Student: Which surface of the target does the binder cover? The target is a type II toxin-antitoxin system toxin of the RelE/ParE family, from the Patescibacteria group, and the binder is a nanobody.

Target sequence: MVYKFVLTKQAATDLRSLEKETVKRILKKLIWFEKQSEPLHYAKRLREPAAGDVRFRIGDYRAIALINHKQKRIEIVQIGHRREIYL

Starting nanobody: QVKLEESGGGLVQAGGSLRLSCAASGRTFYILVMGWFRQTPGKERELVAAINSLIDETHYADSVKGRFTISRDNAKSTVYLQMNSLKPEDTAVYYCAAPTLSSSDLYWGPGTQVTVSS

Predicted starting complex, target first:
Amino acid sequence: MVYKFVLTKQAATDLRSLEKETVKRILKKLIWFEKQSEPLHYAKRLREPAAGDVRFRIGDYRAIALINHKQKRIEIVQIGHRREIYL
Amino acid sequence: QVKLEESGGGLVQAGGSLRLSCAASGRTFYILVMGWFRQTPGKERELVAAINSLIDETHYADSVKGRFTISRDNAKSTVYLQMNSLKPEDTAVYYCAAPTLSSSDLYWGPGTQVTVSS
């Protein structure tokens, strides 16, 4: 099964607040996760009240995602520095 | 579900200009990359131009460099193709496309005809 990654408007807004080279690095890593046979192997499941189902680690940054099993999509809802992301 | 709709096509004399628009609707996610393809009868669709609006990177086919300009209005989720110095060889159906994060899935519009007469 191949999951496709998409960005929400909030995730895009989060990225706009970062330097361009940081944005490029984050996008490149998200594409790398997407191309793996099991992208969710690289994700940690979230258990607290949270903005999403899982998180991905990208250096000092975290991407919070919802899993849309029906549409086979991983929806990135929030991106932030590890010190600013709860859970 | 994403719906893309092109507009702005038509008939123009060589050397003229047209501006194509593509509006995205019905979506719940951000479209990072939008692009234009074109197709003549009996040939494959070819990439014309693409824009990644988060990092301000654009790409153009060699055949249109210097003549076509792609731009995006992020507030309206609309992409534009300004086509200047049009040639008869630019005659084609122009399609707007929006890949997901990678280029493996594309959403397509129905296309708009551009006809350049000599």

Tutor: The site takes in the target's strand from Lys4 to Leu7, a helical stretch from Lys9 to Glu34, and Arg73 on another strand. Numbering runs sequentially along each chain, without an antibody scheme. All structures and outcomes here come from computation, and none is an experimental measurement.

Student: The first mutant has asparagine in place of Glu57, in the binder's CDR2. What does the glutamate touch?

Tutor: That is unknown, because the starting design has no reliable placement on the target. The mutation is predicted to be deleterious. It removes a negative charge, but the mutant's placement is also uncertain, so contacts cannot explain the result.

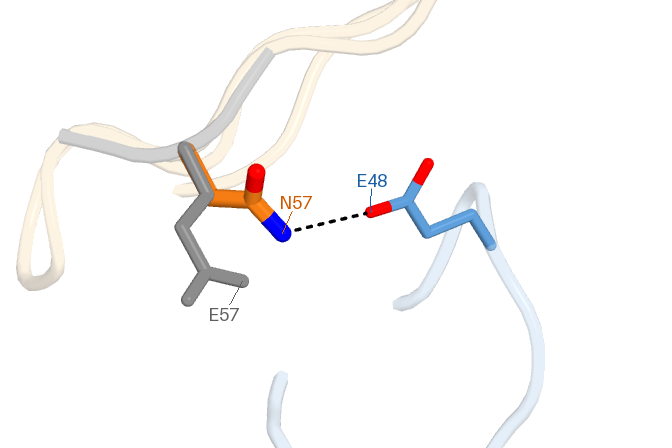
Asparagine in place of Glu57 near target Glu48, with the old binder overlaid on the new pose, the old side chain gray, the new one orange and target residues blue. These views use one predicted model apiece and draw its polar contacts as dashes; some don't hold up in repeat predictions, and the text doesn't count them.

Student: What about leucine in place of Phe29 in CDR1, with tyrosine in place of Thr100 and proline in place of Leu101 in CDR3?

Tutor: The original residues have no assignable partners. This mutant comes out behind the start in the prediction. It still finds no clear position, and the three mutations cannot be judged separately.

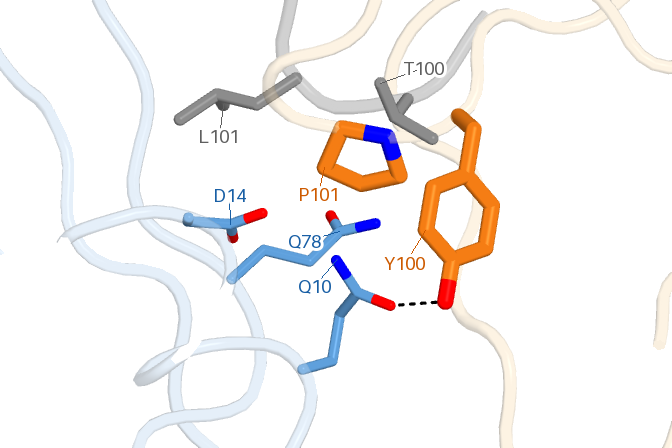
Proline in place of Leu101 and tyrosine in place of Thr100, with target Gln10, Asp14 and Gln78.

Student: And glycine in place of Thr100, by itself?

Tutor: Again the threonine's contacts are unknown. Predicted affinity is lower. Glycine allows a loop more freedom, but here no definite complex emerges.

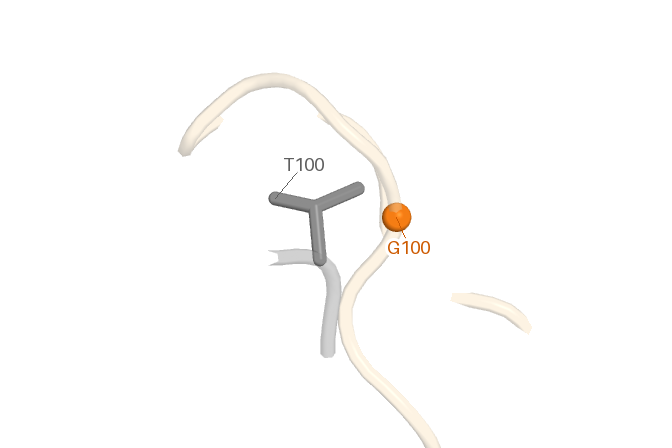
Glycine in place of Thr100, with no target residue near enough to draw.

Student: Suppose we have valine in place of Tyr30 in CDR1 and glutamate in place of Leu54 in CDR2.

Tutor: Neither starting residue can be located against the target. The mutant is a poorer predicted binder. It gives up an aromatic ring and swaps a hydrophobic side chain for a charged one, but its docking is too uncertain to show which matters.

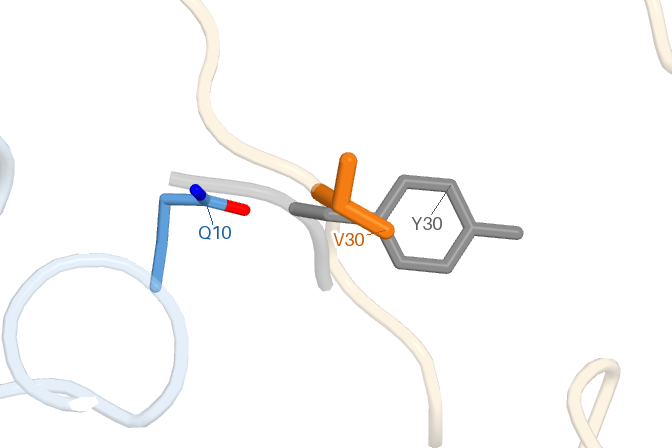
Valine in place of Tyr30, with target Gln10.

Student: How does serine in place of Tyr30 fare?

Tutor: The tyrosine's partners remain undefined, and the mutation is predicted to be deleterious. Serine keeps a hydroxyl without the ring, so the tyrosine's size may be useful, though no trustworthy structure supports that guess.

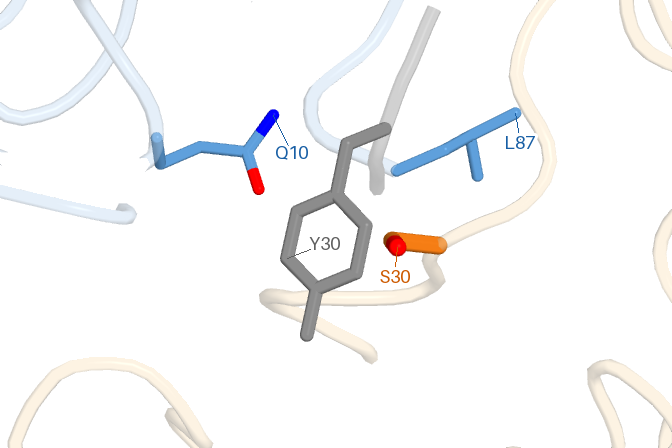
Serine in place of Tyr30, with target Gln10 and Leu87.

Student: Then glutamine in place of Arg27 in CDR1, together with threonine in place of Leu54?

Tutor: Both original residues lack known contacts. The pair comes out behind in the prediction, with the orientation still unresolved and no structural reason to offer. The start remains the running best.

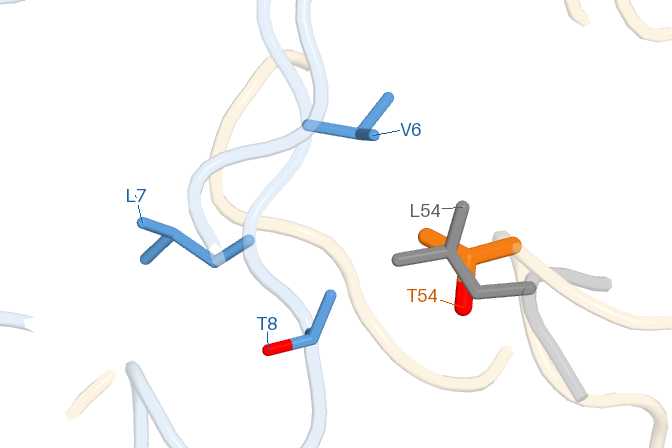
Threonine in place of Leu54, with target Val6, Leu7 and Thr8.

Student: What happens with leucine in place of Asn52 in CDR2, plus arginine in place of Pro99 and glycine in place of Thr100 in CDR3?

Tutor: As before, the old residues have no identifiable partners. Predicted affinity is far higher, and this mutant becomes the running best. The nanobody now takes a definite position, although none of the new residues touches the target consistently. They may act indirectly, perhaps by letting the loops present their neighbors differently. Glycine alone was unfavorable, so the gain appears to need at least one of the other two mutations.

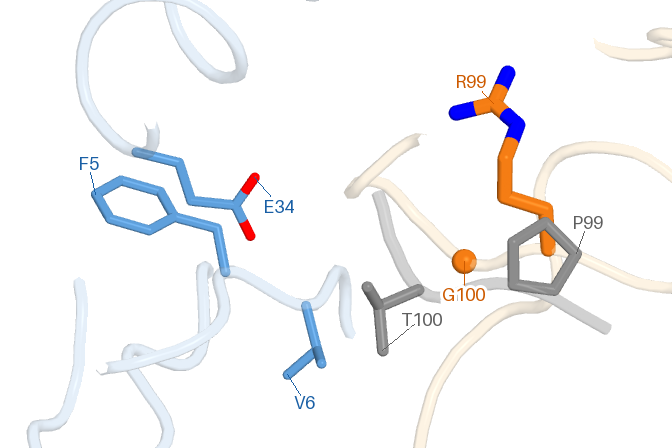
Glycine in place of Thr100 and arginine in place of Pro99, with target Phe5, Val6 and Glu34.

Student: On that background, what does tryptophan in place of Phe29 do?

Tutor: The phenylalanine rests against the target's Val6. The mutation is predicted to be strongly deleterious. Tryptophan lies against target Thr8 and Lys9 instead. The binder's Tyr30 moves onto Val6, losing its backbone hydrogen bond with target Leu7 and its packing against Leu7 and Ala12. Binder Leu32 and Leu54 pick up target Leu7 and Leu15, respectively, which evidently does not compensate. The larger ring probably pushes CDR1 out of register with the strand.

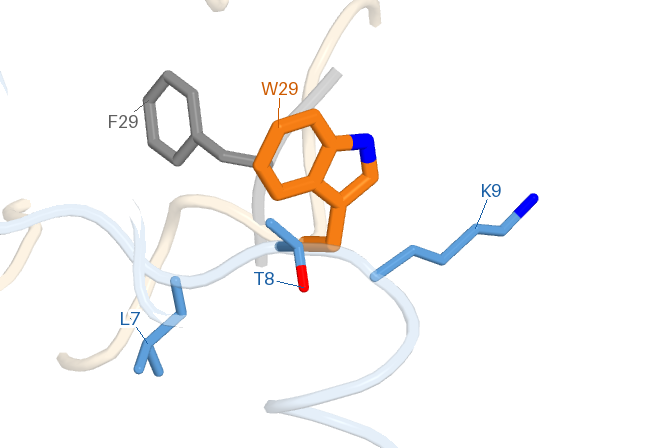
Tryptophan in place of Phe29, with target Leu7, Thr8 and Lys9.

Student: And phenylalanine in place of Ser102, in CDR3?

Tutor: The serine forms a hydrogen bond with the target's Glu34. This mutant is a much poorer predicted binder. Phenylalanine only grazes Glu34, and the hydrogen bond from binder Ser104 to target Lys4 disappears too. A small hydroxyl likely suits that carboxylate better than a bulky ring with no donor group.

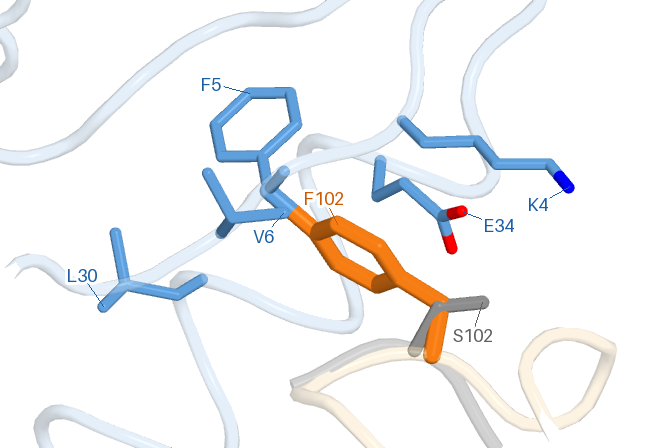
Phenylalanine in place of Ser102, with target Lys4, Phe5, Val6, Leu30 and Glu34.

Student: What about leucine in place of Ile55 and aspartate in place of Glu57, both in CDR2?

Tutor: Ile55 sits against the target's Lys20, Val23 and Lys24, while Glu57 makes a salt bridge to Lys24. Predicted affinity is lower. Leucine keeps the same partners, aspartate pairs with Lys20 instead, and binder Leu54 gains contact with target Leu15. The shorter acid may reach Lys24 poorly, or leucine's branching may fit less well, but this mutant cannot separate the two.

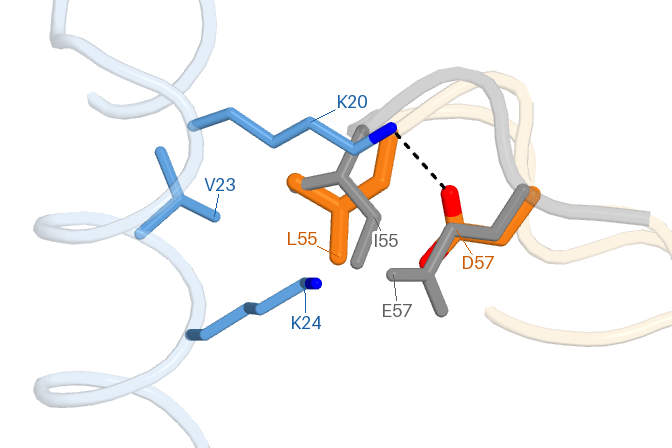
Leucine in place of Ile55 and aspartate in place of Glu57, with target Lys20, Val23 and Lys24.

Student: Consider methionine in place of Leu32 in CDR1, methionine in place of Leu101 and aspartate in place of Ser102.

Tutor: Leu32 touches the target's Leu27, Leu101 nestles against its Phe5, Leu30 and Ile31, and Ser102 bonds to its Glu34. The mutant comes out far behind in the prediction, and the nanobody shifts. Met32 stays on Leu27, but Met101 moves to target Leu7, Ala12, Leu15 and Arg16, and Asp102 to Lys9. Binder Phe29 leaves Val6, while Tyr30 loses Ala12 and its backbone bond to Leu7. Repulsion between the aspartate and Glu34 is a plausible cause, though either methionine could contribute.

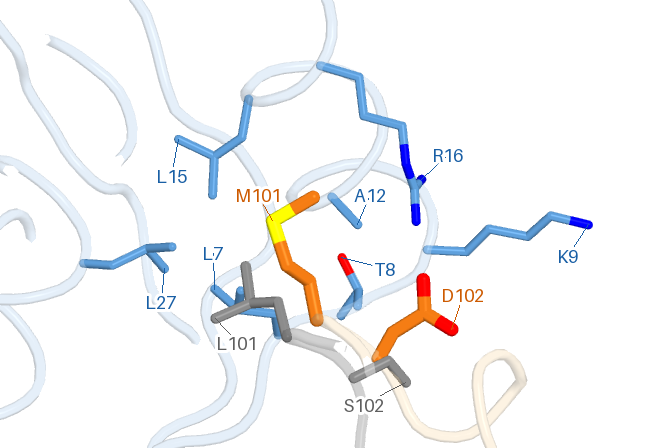
Methionine in place of Leu101 and aspartate in place of Ser102, with target residues including Leu7, Lys9, Ala12, Leu15 and Arg16.

Student: What follows from leucine in place of Tyr30, isoleucine in place of Leu32 and methionine in place of Leu101?

Tutor: Tyr30 has its backbone bond to target Leu7, lies against Leu7 and Ala12, and hydrogen bonds to Arg16. The two leucines hold the hydrophobic contacts just described. Predicted affinity is much lower, and no dependable placement survives. All three replacements are hydrophobic, which suggests that shape or the tyrosine's hydroxyl also matters, without singling out one mutation.

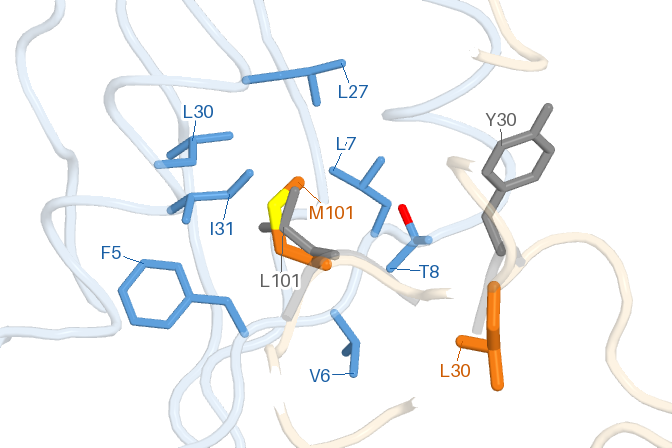
Methionine in place of Leu101 and leucine in place of Tyr30, with target residues including Phe5, Leu7, Leu27, Leu30 and Ile31.

Student: How about glutamate in place of Asp105 and valine in place of Leu106, in CDR3?

Tutor: Neither old residue keeps up a contact with the target. The pair is predicted to be beneficial, and both mutations join the running best. Glu105 lies along the target's Lys4 and forms a salt bridge with it, while Val106 has no persistent partner. Glutamate's extra methylene plausibly supplies the reach, although an indirect contribution from valine cannot be excluded.

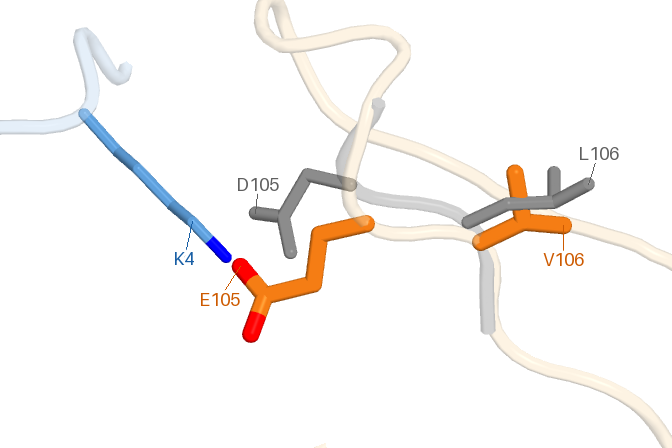
Glutamate in place of Asp105 and valine in place of Leu106, with target Lys4.

Student: And proline in place of Ser103, in the same loop?

Tutor: That serine has no lasting contact with the target. The mutant is a better predicted binder and becomes the running best. Proline settles against the target's Ile31, although a salt bridge between binder Asp56 and target Lys20 is lost. Its ring probably helps by covering hydrophobic surface, and it may also stiffen the loop.

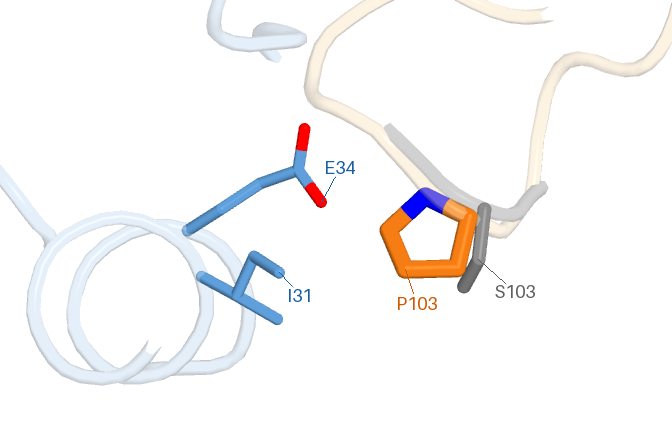
Proline in place of Ser103, with target Ile31 and Glu34.

Student: What do we get from isoleucine in place of Leu54 and leucine in place of Ser102?

Tutor: Leu54 covers the target's Ala12, Leu15 and Arg16, and Ser102 still bonds to Glu34. The combination is predicted to be strongly deleterious. The nanobody moves, Ile54 keeps Leu15 and Arg16 but loses Ala12, and Leu102 merely leans on Glu34. Binder Pro103 leaves Ile31, and Ser104 loses its bond to Lys4. This resembles the effect of phenylalanine at 102, so losing the serine is a likely factor, though isoleucine may add to it.

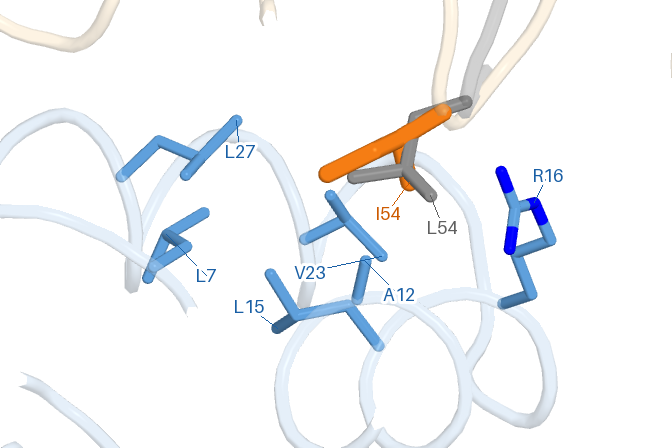
Isoleucine in place of Leu54, with target residues including Ala12, Leu15 and Arg16.

Student: And tryptophan in place of Phe29, phenylalanine in place of Tyr30 and phenylalanine in place of Leu101?

Tutor: Phe29 now touches the target's Val6 and Arg73, Tyr30 engages Leu7, Ala12 and Arg16, and Leu101 fits among Phe5, Leu7, Leu30 and Ile31. In the prediction this mutant falls far behind, and its position becomes uncertain. The tryptophan was already unfavorable alone. Removing the tyrosine's hydroxyl and crowding position 101 may also hurt, but neither is isolated here.

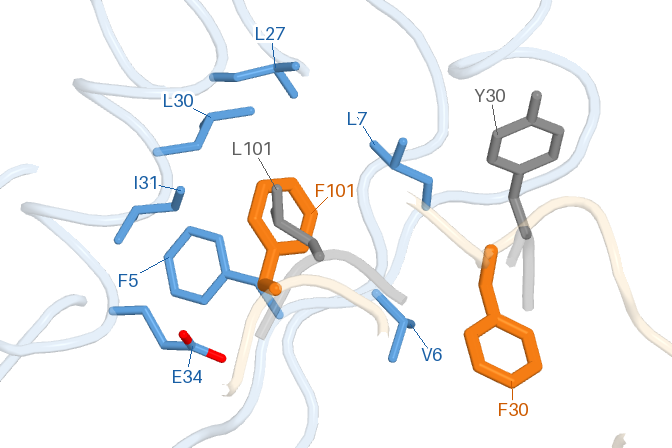
Phenylalanine in place of both Leu101 and Tyr30, with target residues including Phe5, Leu7, Leu30 and Ile31.

Student: Which design is best overall?

Tutor: The one carrying Leu52, Arg99, Gly100, Pro103, Glu105 and Val106. Its predicted affinity is far higher than the start's, and its interface is modelled with confidence.

Final nanobody: QVKLEESGGGLVQAGGSLRLSCAASGRTFYILVMGWFRQTPGKERELVAAILSLIDETHYADSVKGRFTISRDNAKSTVYLQMNSLKPEDTAVYYCAARGLSPSEVYWGPGTQVTVSS

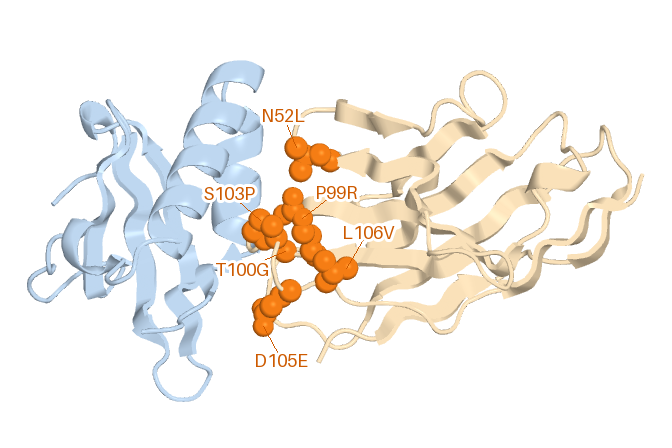
The whole final complex, with the target pale blue, the binder pale orange and the side chains that differ from the start as orange spheres.

Student: So what does this target want from a binder?

Tutor: The predictions favor a closely fitted hydrophobic center with polar contacts around it. In CDR1, Phe29 covers target Val6 and Arg73, Thr28 hydrogen bonds to Arg73, and Leu32 meets Leu27. Tyr30 pairs its backbone with target Leu7 and reaches Ala12 and Arg16. In CDR2, aliphatic Leu54 and Ile55 lie along the target's helical surface, with Glu57 bridging to Lys24.

In CDR3, they favor leucine at 101 against the target's Phe5, Leu7, Leu30 and Ile31, a small hydroxyl at 102 for Glu34, and proline at 103 over Ile31. Ser104 hydrogen bonds to target Lys4, and Glu105 lies against it, though its salt bridge is not evident in the final model. Leu52, Arg99 and Gly100 are worth keeping as a set, despite making no steady contact.

The predictions argue most clearly against tryptophan at 29 and phenylalanine at 102. Leucine or aspartate at 102, and even similar-looking swaps at 30, 32, 54, 55, 57 and 101, also call for caution, although with the binder in a defined position they appear only in combinations.